# Tuning a nanobody against a DUF6894 protein

The target is a DUF6894 domain-containing protein from Sphingomonadales, possibly a single domain of it: MARFYFHIFNDETTIDEEGQELPDLAAAREAAVEAARELVCESVKKGHLNLDHRIEITGEGNARLMTVTFREAFTLTG

The starting binder is a nanobody, numbered sequentially along its chain: QVQLQESGGGLVQAGGSLKLSCTASGLTLRILYLGWFRQIARKKREFVASIYIRNGYTNYLDSVKGRFIISRDDAKNTLYLQMNSLKPEDTAVYYCAAIGLRIIGNKLRFNDYWGQGTQVTVSS

Backbone model:
């Protein structure tokens, strides 16, 4: 178990000061992917989409661990 | 109302096996993963195993890898933990958990749901 922080960079910048205890970084990545998909849905409902928006995952002491872009959260075709 | 109910705990000799079950009701929330945690007396709960709902990927505590197998039956809303080659060190209260995720106010929010626990005692 470790504490992970999920900072959202979309039309706003939202810093996560609370964090969440999760089993490992793989769990944190899956949470970020799920969050990115939900944010993409909301953006599409408003008529726009920026695939360069992202969620940054940090650990204790603000250690940079991973970045999940909205683009990589799903598969685009067409 | 998400409710989790563990069963299958008990007393077993070292080297033996047990299969834990966790039935879930009220699962109308978005669940990221299901997992098993255990609490050895006077210690913090420790992660044992998890299974991600969307892709079925599993993860294990190193000390149980190869001995414990997490699985689920979607039709029965039941999570399982097959515990083989049990050791006295595996003695603990085992908890079923569900971790939900939502976006509220442009922030990730997690909802943790826990069962009441089931005792596993492994005798020498």
């Amino acid at each position: 178990m470790a504490r992970f922080y999920f900072h959202i960079f979309n039309d706003e910048t939202t810093i996560d000061e609370e964090g969440q205890e999760l089993p490992d970084l793989a769990a944190a990545r899956e949470a970020a992917v799920e969050a990115a998909r939900e944010l993409v849905c909301e953006s599409v409902k408003k008529g726009h989409l920026n695939l360069d928006h992202r969620i940054e995952i940090t650990g204790e002491g603000n250690a940079r661990l991973m970045t999940v872009t909205f683009r990589e959260a799903f598969t685009l075709t067409g | 109302q998400v409710q989790l109910q563990e069963s299958g705990g008990g007393l077993v000799q070292a080297g033996g096996s047990l299969k834990l079950s966790c039935t879930a009701s009220g699962l109308t929330l978005r669940i990221l993963y299901l997992g098993w945690f255990r609490q050895i007396a006077r210690k913090k709960r420790e992660f044992v195993a998890s299974i991600y709902i969307r892709n079925g990927y599993t993860n294990y505590l190193d000390s149980v890898k190869g001995r414990f197998i997490i699985s689920r039956d979607d039709a029965k809303n039941t999570l399982y933990l097959q515990m083989n080659s049990l050791k006295p060190e595996d003695t603990a209260v085992y908890y079923c958990a569900a971790i939900g995720l939502r976006i509220i106010g442009n922030k990730l929010r997690f909802n943790d749901y826990w069962g009441q626990g089931t005792q596993v005692t492994v005798s020498s």

Every structure and effect described here comes from computational prediction, not from measurement.

## 1. N59I and N106D

In the binder's CDR2, N59 hydrogen-bonds to target D24. In CDR3, N106 hydrogen-bonds to target N10 and T14 and rests against E12. Substituting both is predicted to weaken binding.

I59 trades its hydrogen bond for packing on target P23. D106 keeps the bond to N10 but brings a negative charge near E12. Either the lost bonds or the repulsion could be responsible, and the starting design remains the template.

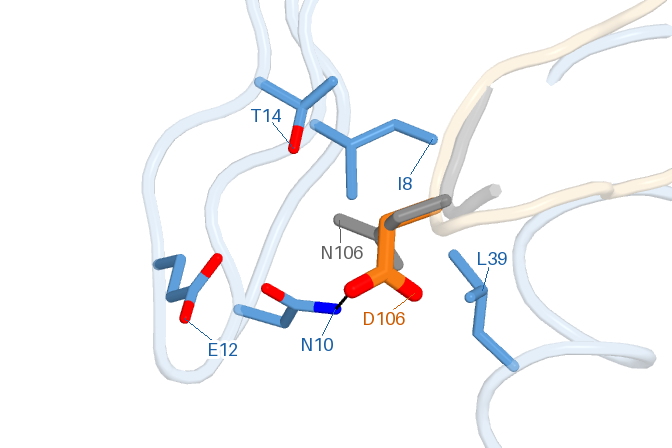
N106D near target N10, E12 and T14, with the old side chain gray, the new one orange and target residues blue. Here and below, any dashes link polar atoms that lie close in one sampled model; the description keeps to bonds found in a majority of the models.

## 2. R54V and F110Q

R54 in CDR2 forms a salt bridge with E34 on the target's helix, though it also lies near R37. F110 in CDR3 packs against target F6, Q20 and A31. With the two substitutions, predicted affinity decreases.

V54 only grazes target E30, and Q110 hardly reaches Q20. Losing an ion pair and an aromatic contact together probably explains the result, but their shares cannot be separated.

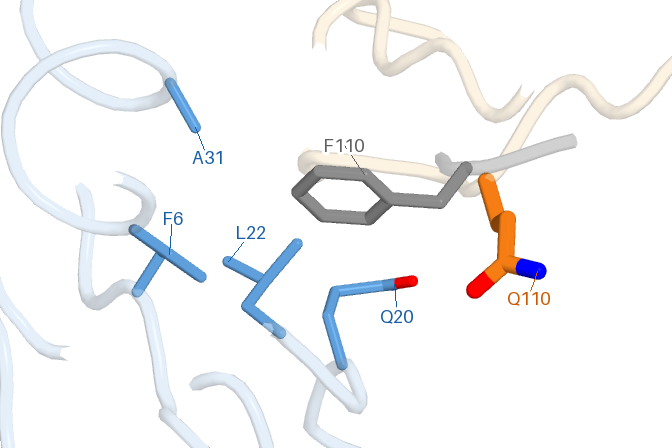
F110Q among target F6, Q20, L22 and A31.

## 3. N106K

This step changes only N106, the hydrogen-bond partner of target loop residues N10 and T14. The calculation disfavors lysine.

K106 gains a salt bridge with target E12 and has a backbone bond to T14, but loses the asparagine's side-chain bonds. Nearby, binder I103 loses contact with target A35, and binder L108 with I8. The new ion pair apparently does not make up for a looser CDR3 fit.

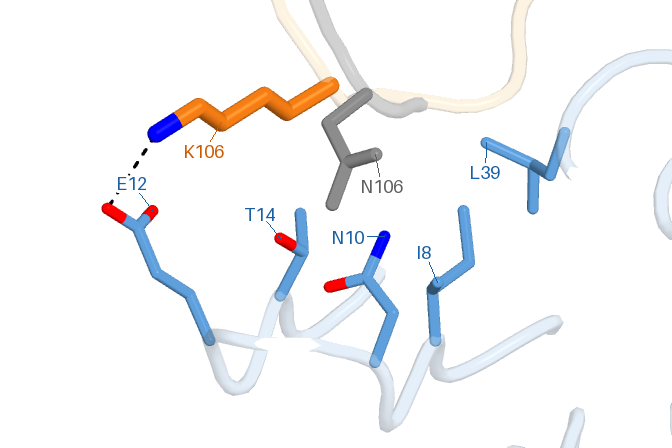
N106K beside target N10, E12 and T14.

## 4. R30K and N55L

R30 in CDR1 forms a salt bridge with target E38, while N55 in CDR2 just brushes E30. The substitutions are predicted to be neutral, so the template stays.

K30 pairs with target E34 instead, and L55 packs on E30. The helix offers several acidic side chains, which may let one salt bridge stand in for another.

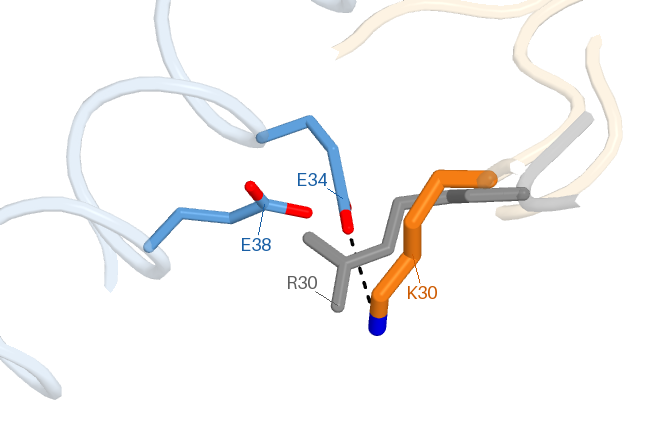
R30K with target E34 and E38.

## 5. L32N and R54K

L32 in CDR1 lies against target E30 and A31, and R54 both packs and pairs with target E34. The result is a predicted loss.

N32 makes only marginal contact, with E34. K54 preserves the salt bridge but not the packing. Reduced coverage of the helix is a plausible cause, to which either substitution may contribute.

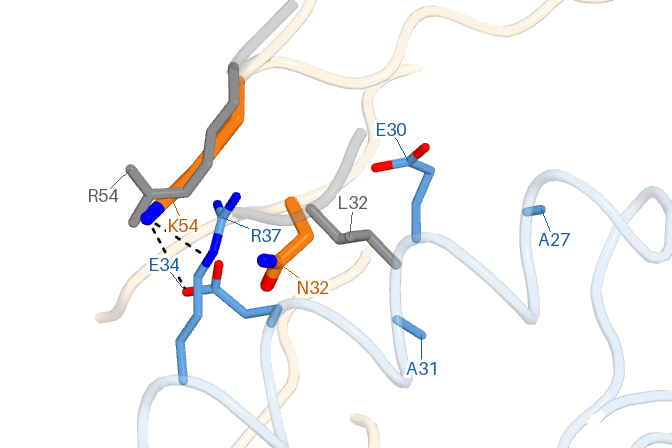
R54K and L32N near target E30, A31, E34 and R37.

## 6. Y33R and L108A

Y33 in CDR1 lightly touches target L22, P23 and A27. L108 in CDR3 sits against strand residues F6 and I8 and helix residue A35 of the target. Predicted affinity decreases sharply.

No reliable pose emerges, so new contacts cannot be read. Alanine probably leaves the hydrophobic site between strand and helix unfilled, while arginine would bring charge to a nonpolar patch.

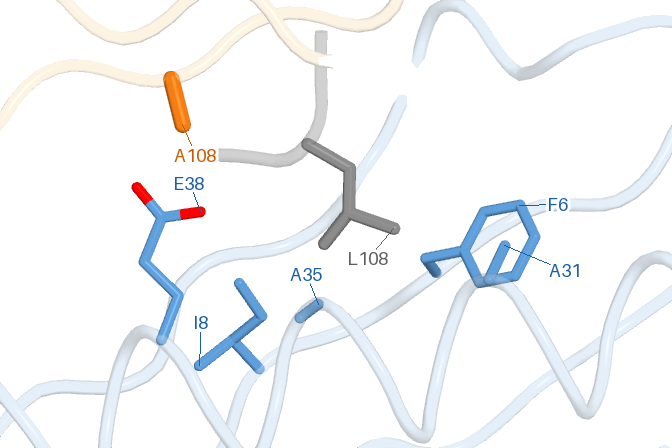
L108A, with the variant laid onto the earlier pose, near target F6, I8 and A35.

## 7. I103V and N106M

I103 in CDR3 packs on target A35, E38 and L39, and N106 bonds to the target's N10 and T14. Predicted affinity is essentially unchanged, and neither substitution is kept.

V103 retains the packing and adds a backbone hydrogen bond to E38. M106 packs on target T14 and L39. These contacts may offset the lost asparagine bonds, which evidently are not indispensable.

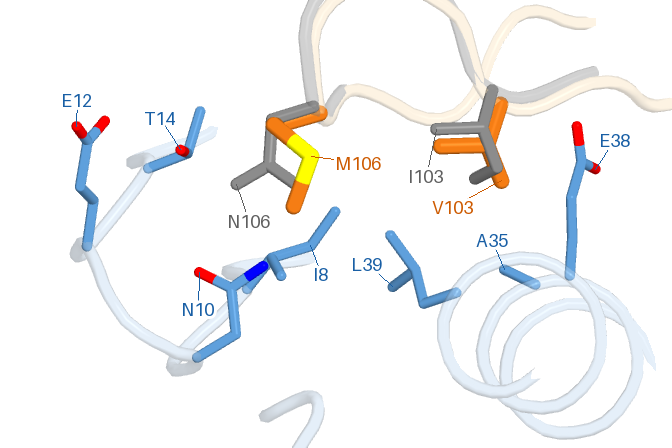
N106M and I103V near target N10, T14, A35, E38 and L39.

## 8. Y33L and D112E

Y33 has only glancing contact with target L22, P23 and A27, while D112 in CDR3 hydrogen-bonds to target Q20. The pair is predicted to strengthen binding and enters the template.

L33 packs on P23, and E112 keeps the Q20 bond. Binder Y52 also gains contacts with target D24 and A26, and binder R54 a salt bridge with E30. Leucine may fit the proline better than tyrosine does, though the longer acid could also help.

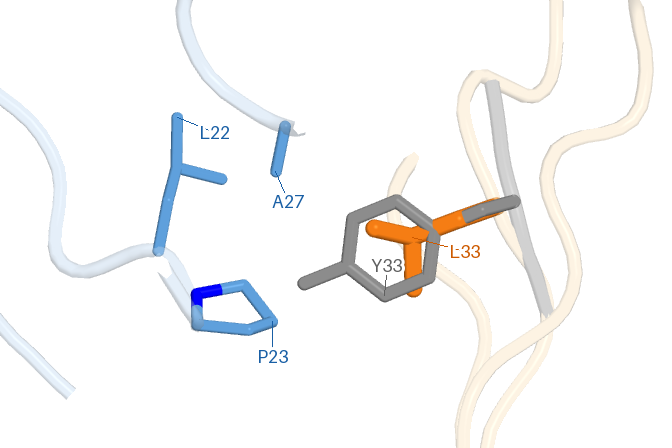
Y33L facing target L22, P23 and A27.

## 9. I103V and K107R

I103 covers target A35, E38 and L39, and K107 in CDR3 leans on target T14. This step brings a predicted gain, and both substitutions are carried forward.

V103 again adds the backbone bond to E38. R107 stays on T14 and hydrogen-bonds to the backbone of target I15, something arginine's guanidinium group is well suited to do. Since I103V also appears in the neutral step 7, R107 is a likely contributor, but it is not tested alone.

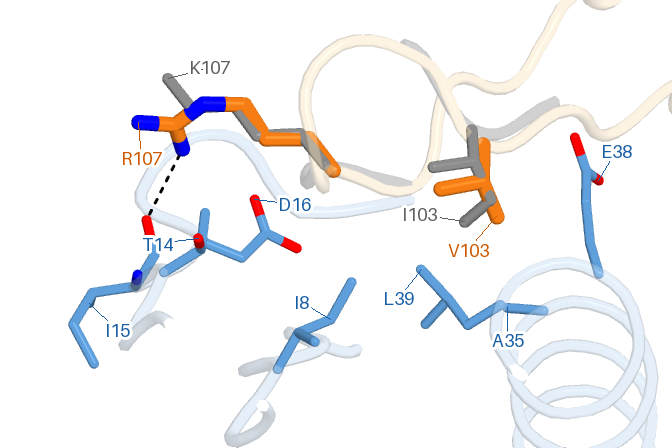
I103V and K107R with target T14, I15, A35, E38 and L39.

## 10. Y52I

In the template's CDR2, Y52 packs on target A27 and E30 and hydrogen-bonds to D24 and the A27 backbone. Isoleucine is predicted to be beneficial and joins the template.

I52 keeps the packing but gives up both hydrogen bonds. Binder N55 now packs on target E30, and binder Y57 on A26. The smaller, branched side chain probably lets CDR2 settle against the helix, which seems to outweigh the lost bonds.

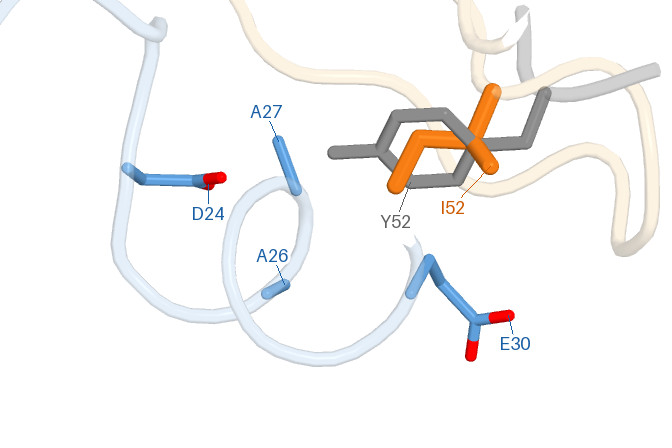
Y52I near target D24, A26, A27 and E30.

## 11. S50T

S50 in CDR2 scarcely reaches target P23. Threonine is predicted to leave binding about the same and is not adopted.

T50 does pack on P23, but binder I99 loses its contact with target L22. One small contact may simply replace another.

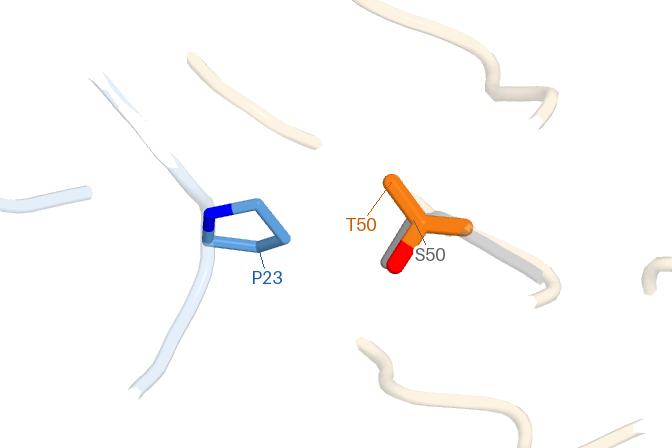
S50T beside target P23.

## 12. R54T and N106L

R54 now pairs with target E30, close to the positive R29 and R37. N106 hydrogen-bonds to target N10, E12 and T14. Replacing both produces a large predicted loss.

T54 offers E30 a hydrogen bond in place of the salt bridge, and L106 retains only a backbone bond to T14. Binder L108 and F110 lose contact with target A31 and L22, respectively. Weakening two polar anchors at once is a likely cause, outweighing any relief of repulsion.

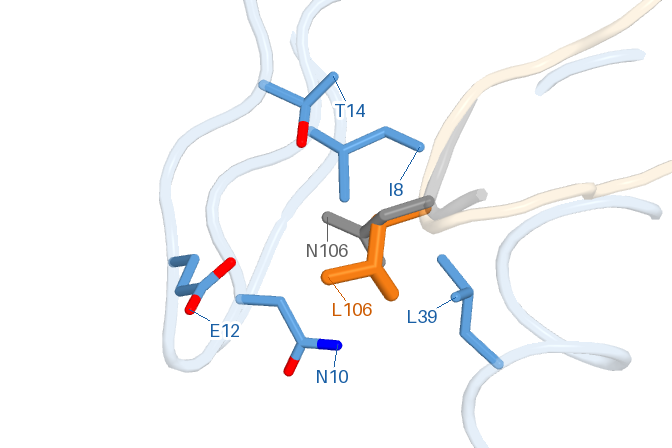
N106L near target N10, E12 and T14.

## 13. V103I and L108F

V103 sits on target A35, E38 and L39, and L108 on target F6, I8, A31 and A35. The calculation neither favors nor disfavors the substitutions, so the template stands.

I103 makes the same contacts as valine, including the backbone bond. F108 reaches further, to target A32 and I55. The site seems to accommodate a larger nonpolar group without rewarding it.

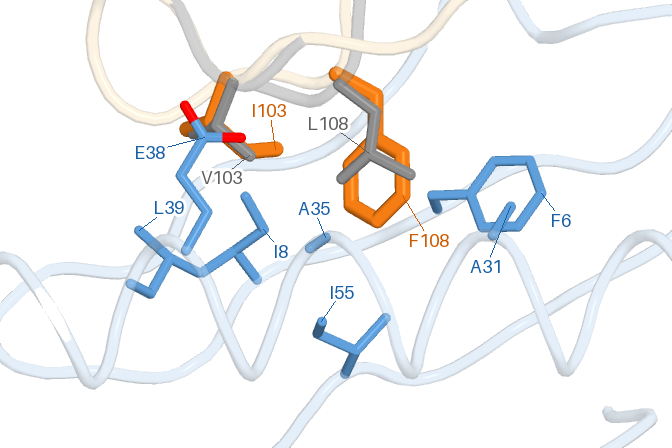
L108F and V103I with target F6, I8, A31, A35, L39 and I55.

## 14. Y57R and L108Y

Y57 in CDR2 packs on target A26, while L108 occupies the site lined by target F6, I8, A31 and A35. These substitutions are predicted to be strongly deleterious.

The pose shifts. R57 pairs with target E30, Y108 moves out to target L39 and E42, and binder L32 and L33 lose their former partners. Since phenylalanine is tolerated, the cost of burying tyrosine's hydroxyl is a reasonable suspect, although R57 may also drive the shift.

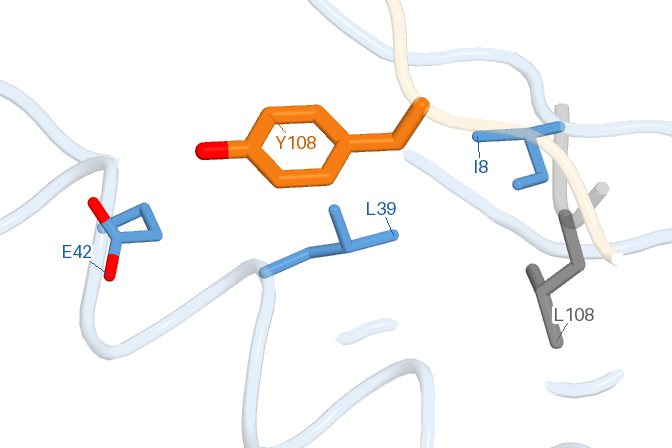
L108Y, with the old binder laid onto the new pose, near target I8, L39 and E42.

## 15. I52M and N106R

I52 rests on target A27 and E30, and N106 bonds to target N10, E12 and T14. Predicted affinity falls steeply.

M52 keeps the same partners. R106 bonds to N10 and forms a salt bridge with E12, but comes close to target K46. Packing by binder N55, L108 and F110 also thins. As in step 3, a long cation may fit this loop poorly, though methionine could share the cost.

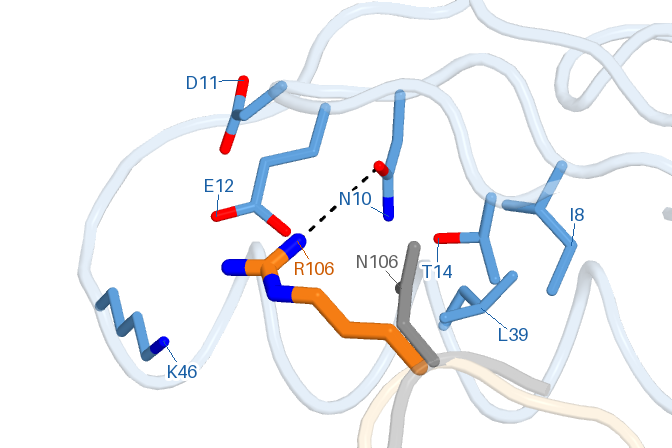
N106R among target N10, E12, T14 and K46.

## 16. L101Y

L101 in CDR3 packs on target A31. Tyrosine is predicted to be neutral and is not kept.

Y101 packs on target E34 and hydrogen-bonds to it, while binder N55, L108 and F110 each lose some packing. The gains and losses may cancel.

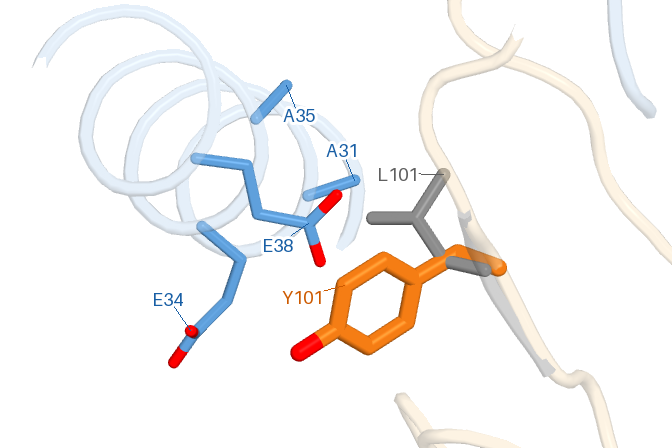
L101Y near target A31, E34, A35 and E38.

## What this target favors

The best design is the template from step 10, carrying Y33L, Y52I, I103V, K107R and D112E. Its modelled interface is confident, and its predicted binding is far stronger than that of the starting design.

Its sequence is: QVQLQESGGGLVQAGGSLKLSCTASGLTLRILLLGWFRQIARKKREFVASIIIRNGYTNYLDSVKGRFIISRDDAKNTLYLQMNSLKPEDTAVYYCAAIGLRVIGNRLRFNEYWGQGTQVTVSS

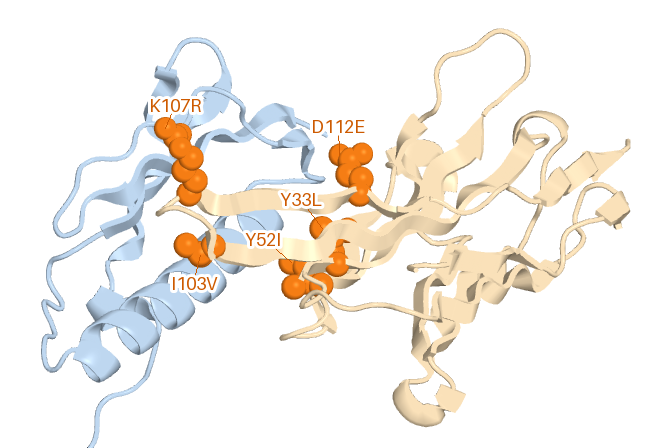
The final complex, with the target pale blue, the binder pale orange and side chains that differ from the start as orange spheres.

The predictions favor nonpolar side chains between the target's strands and helix. Binder position 108 takes leucine or phenylalanine against target F6, I8, A31 and A35, with F110 alongside on F6, Q20 and L22. Aliphatic residues suit the neighboring surface: binder L32 on A31, L33 on P23, I52 on A27, and valine or isoleucine at 103 on L39.

Polar contacts surround this core. The favored design presents binder R30 and R54 to the helix's glutamates, N59 to target D24, N106 and R107 to the loop from N10 to I15, R109 to E18, and E112 to Q20.

The calculations argue against a charge at binder position 106, even one that makes a salt bridge. They also caution against alanine or tyrosine at 108 and against replacing R54, although that evidence comes only from paired substitutions. Throughout, an added contact tends to bring no predicted gain when packing elsewhere loosens.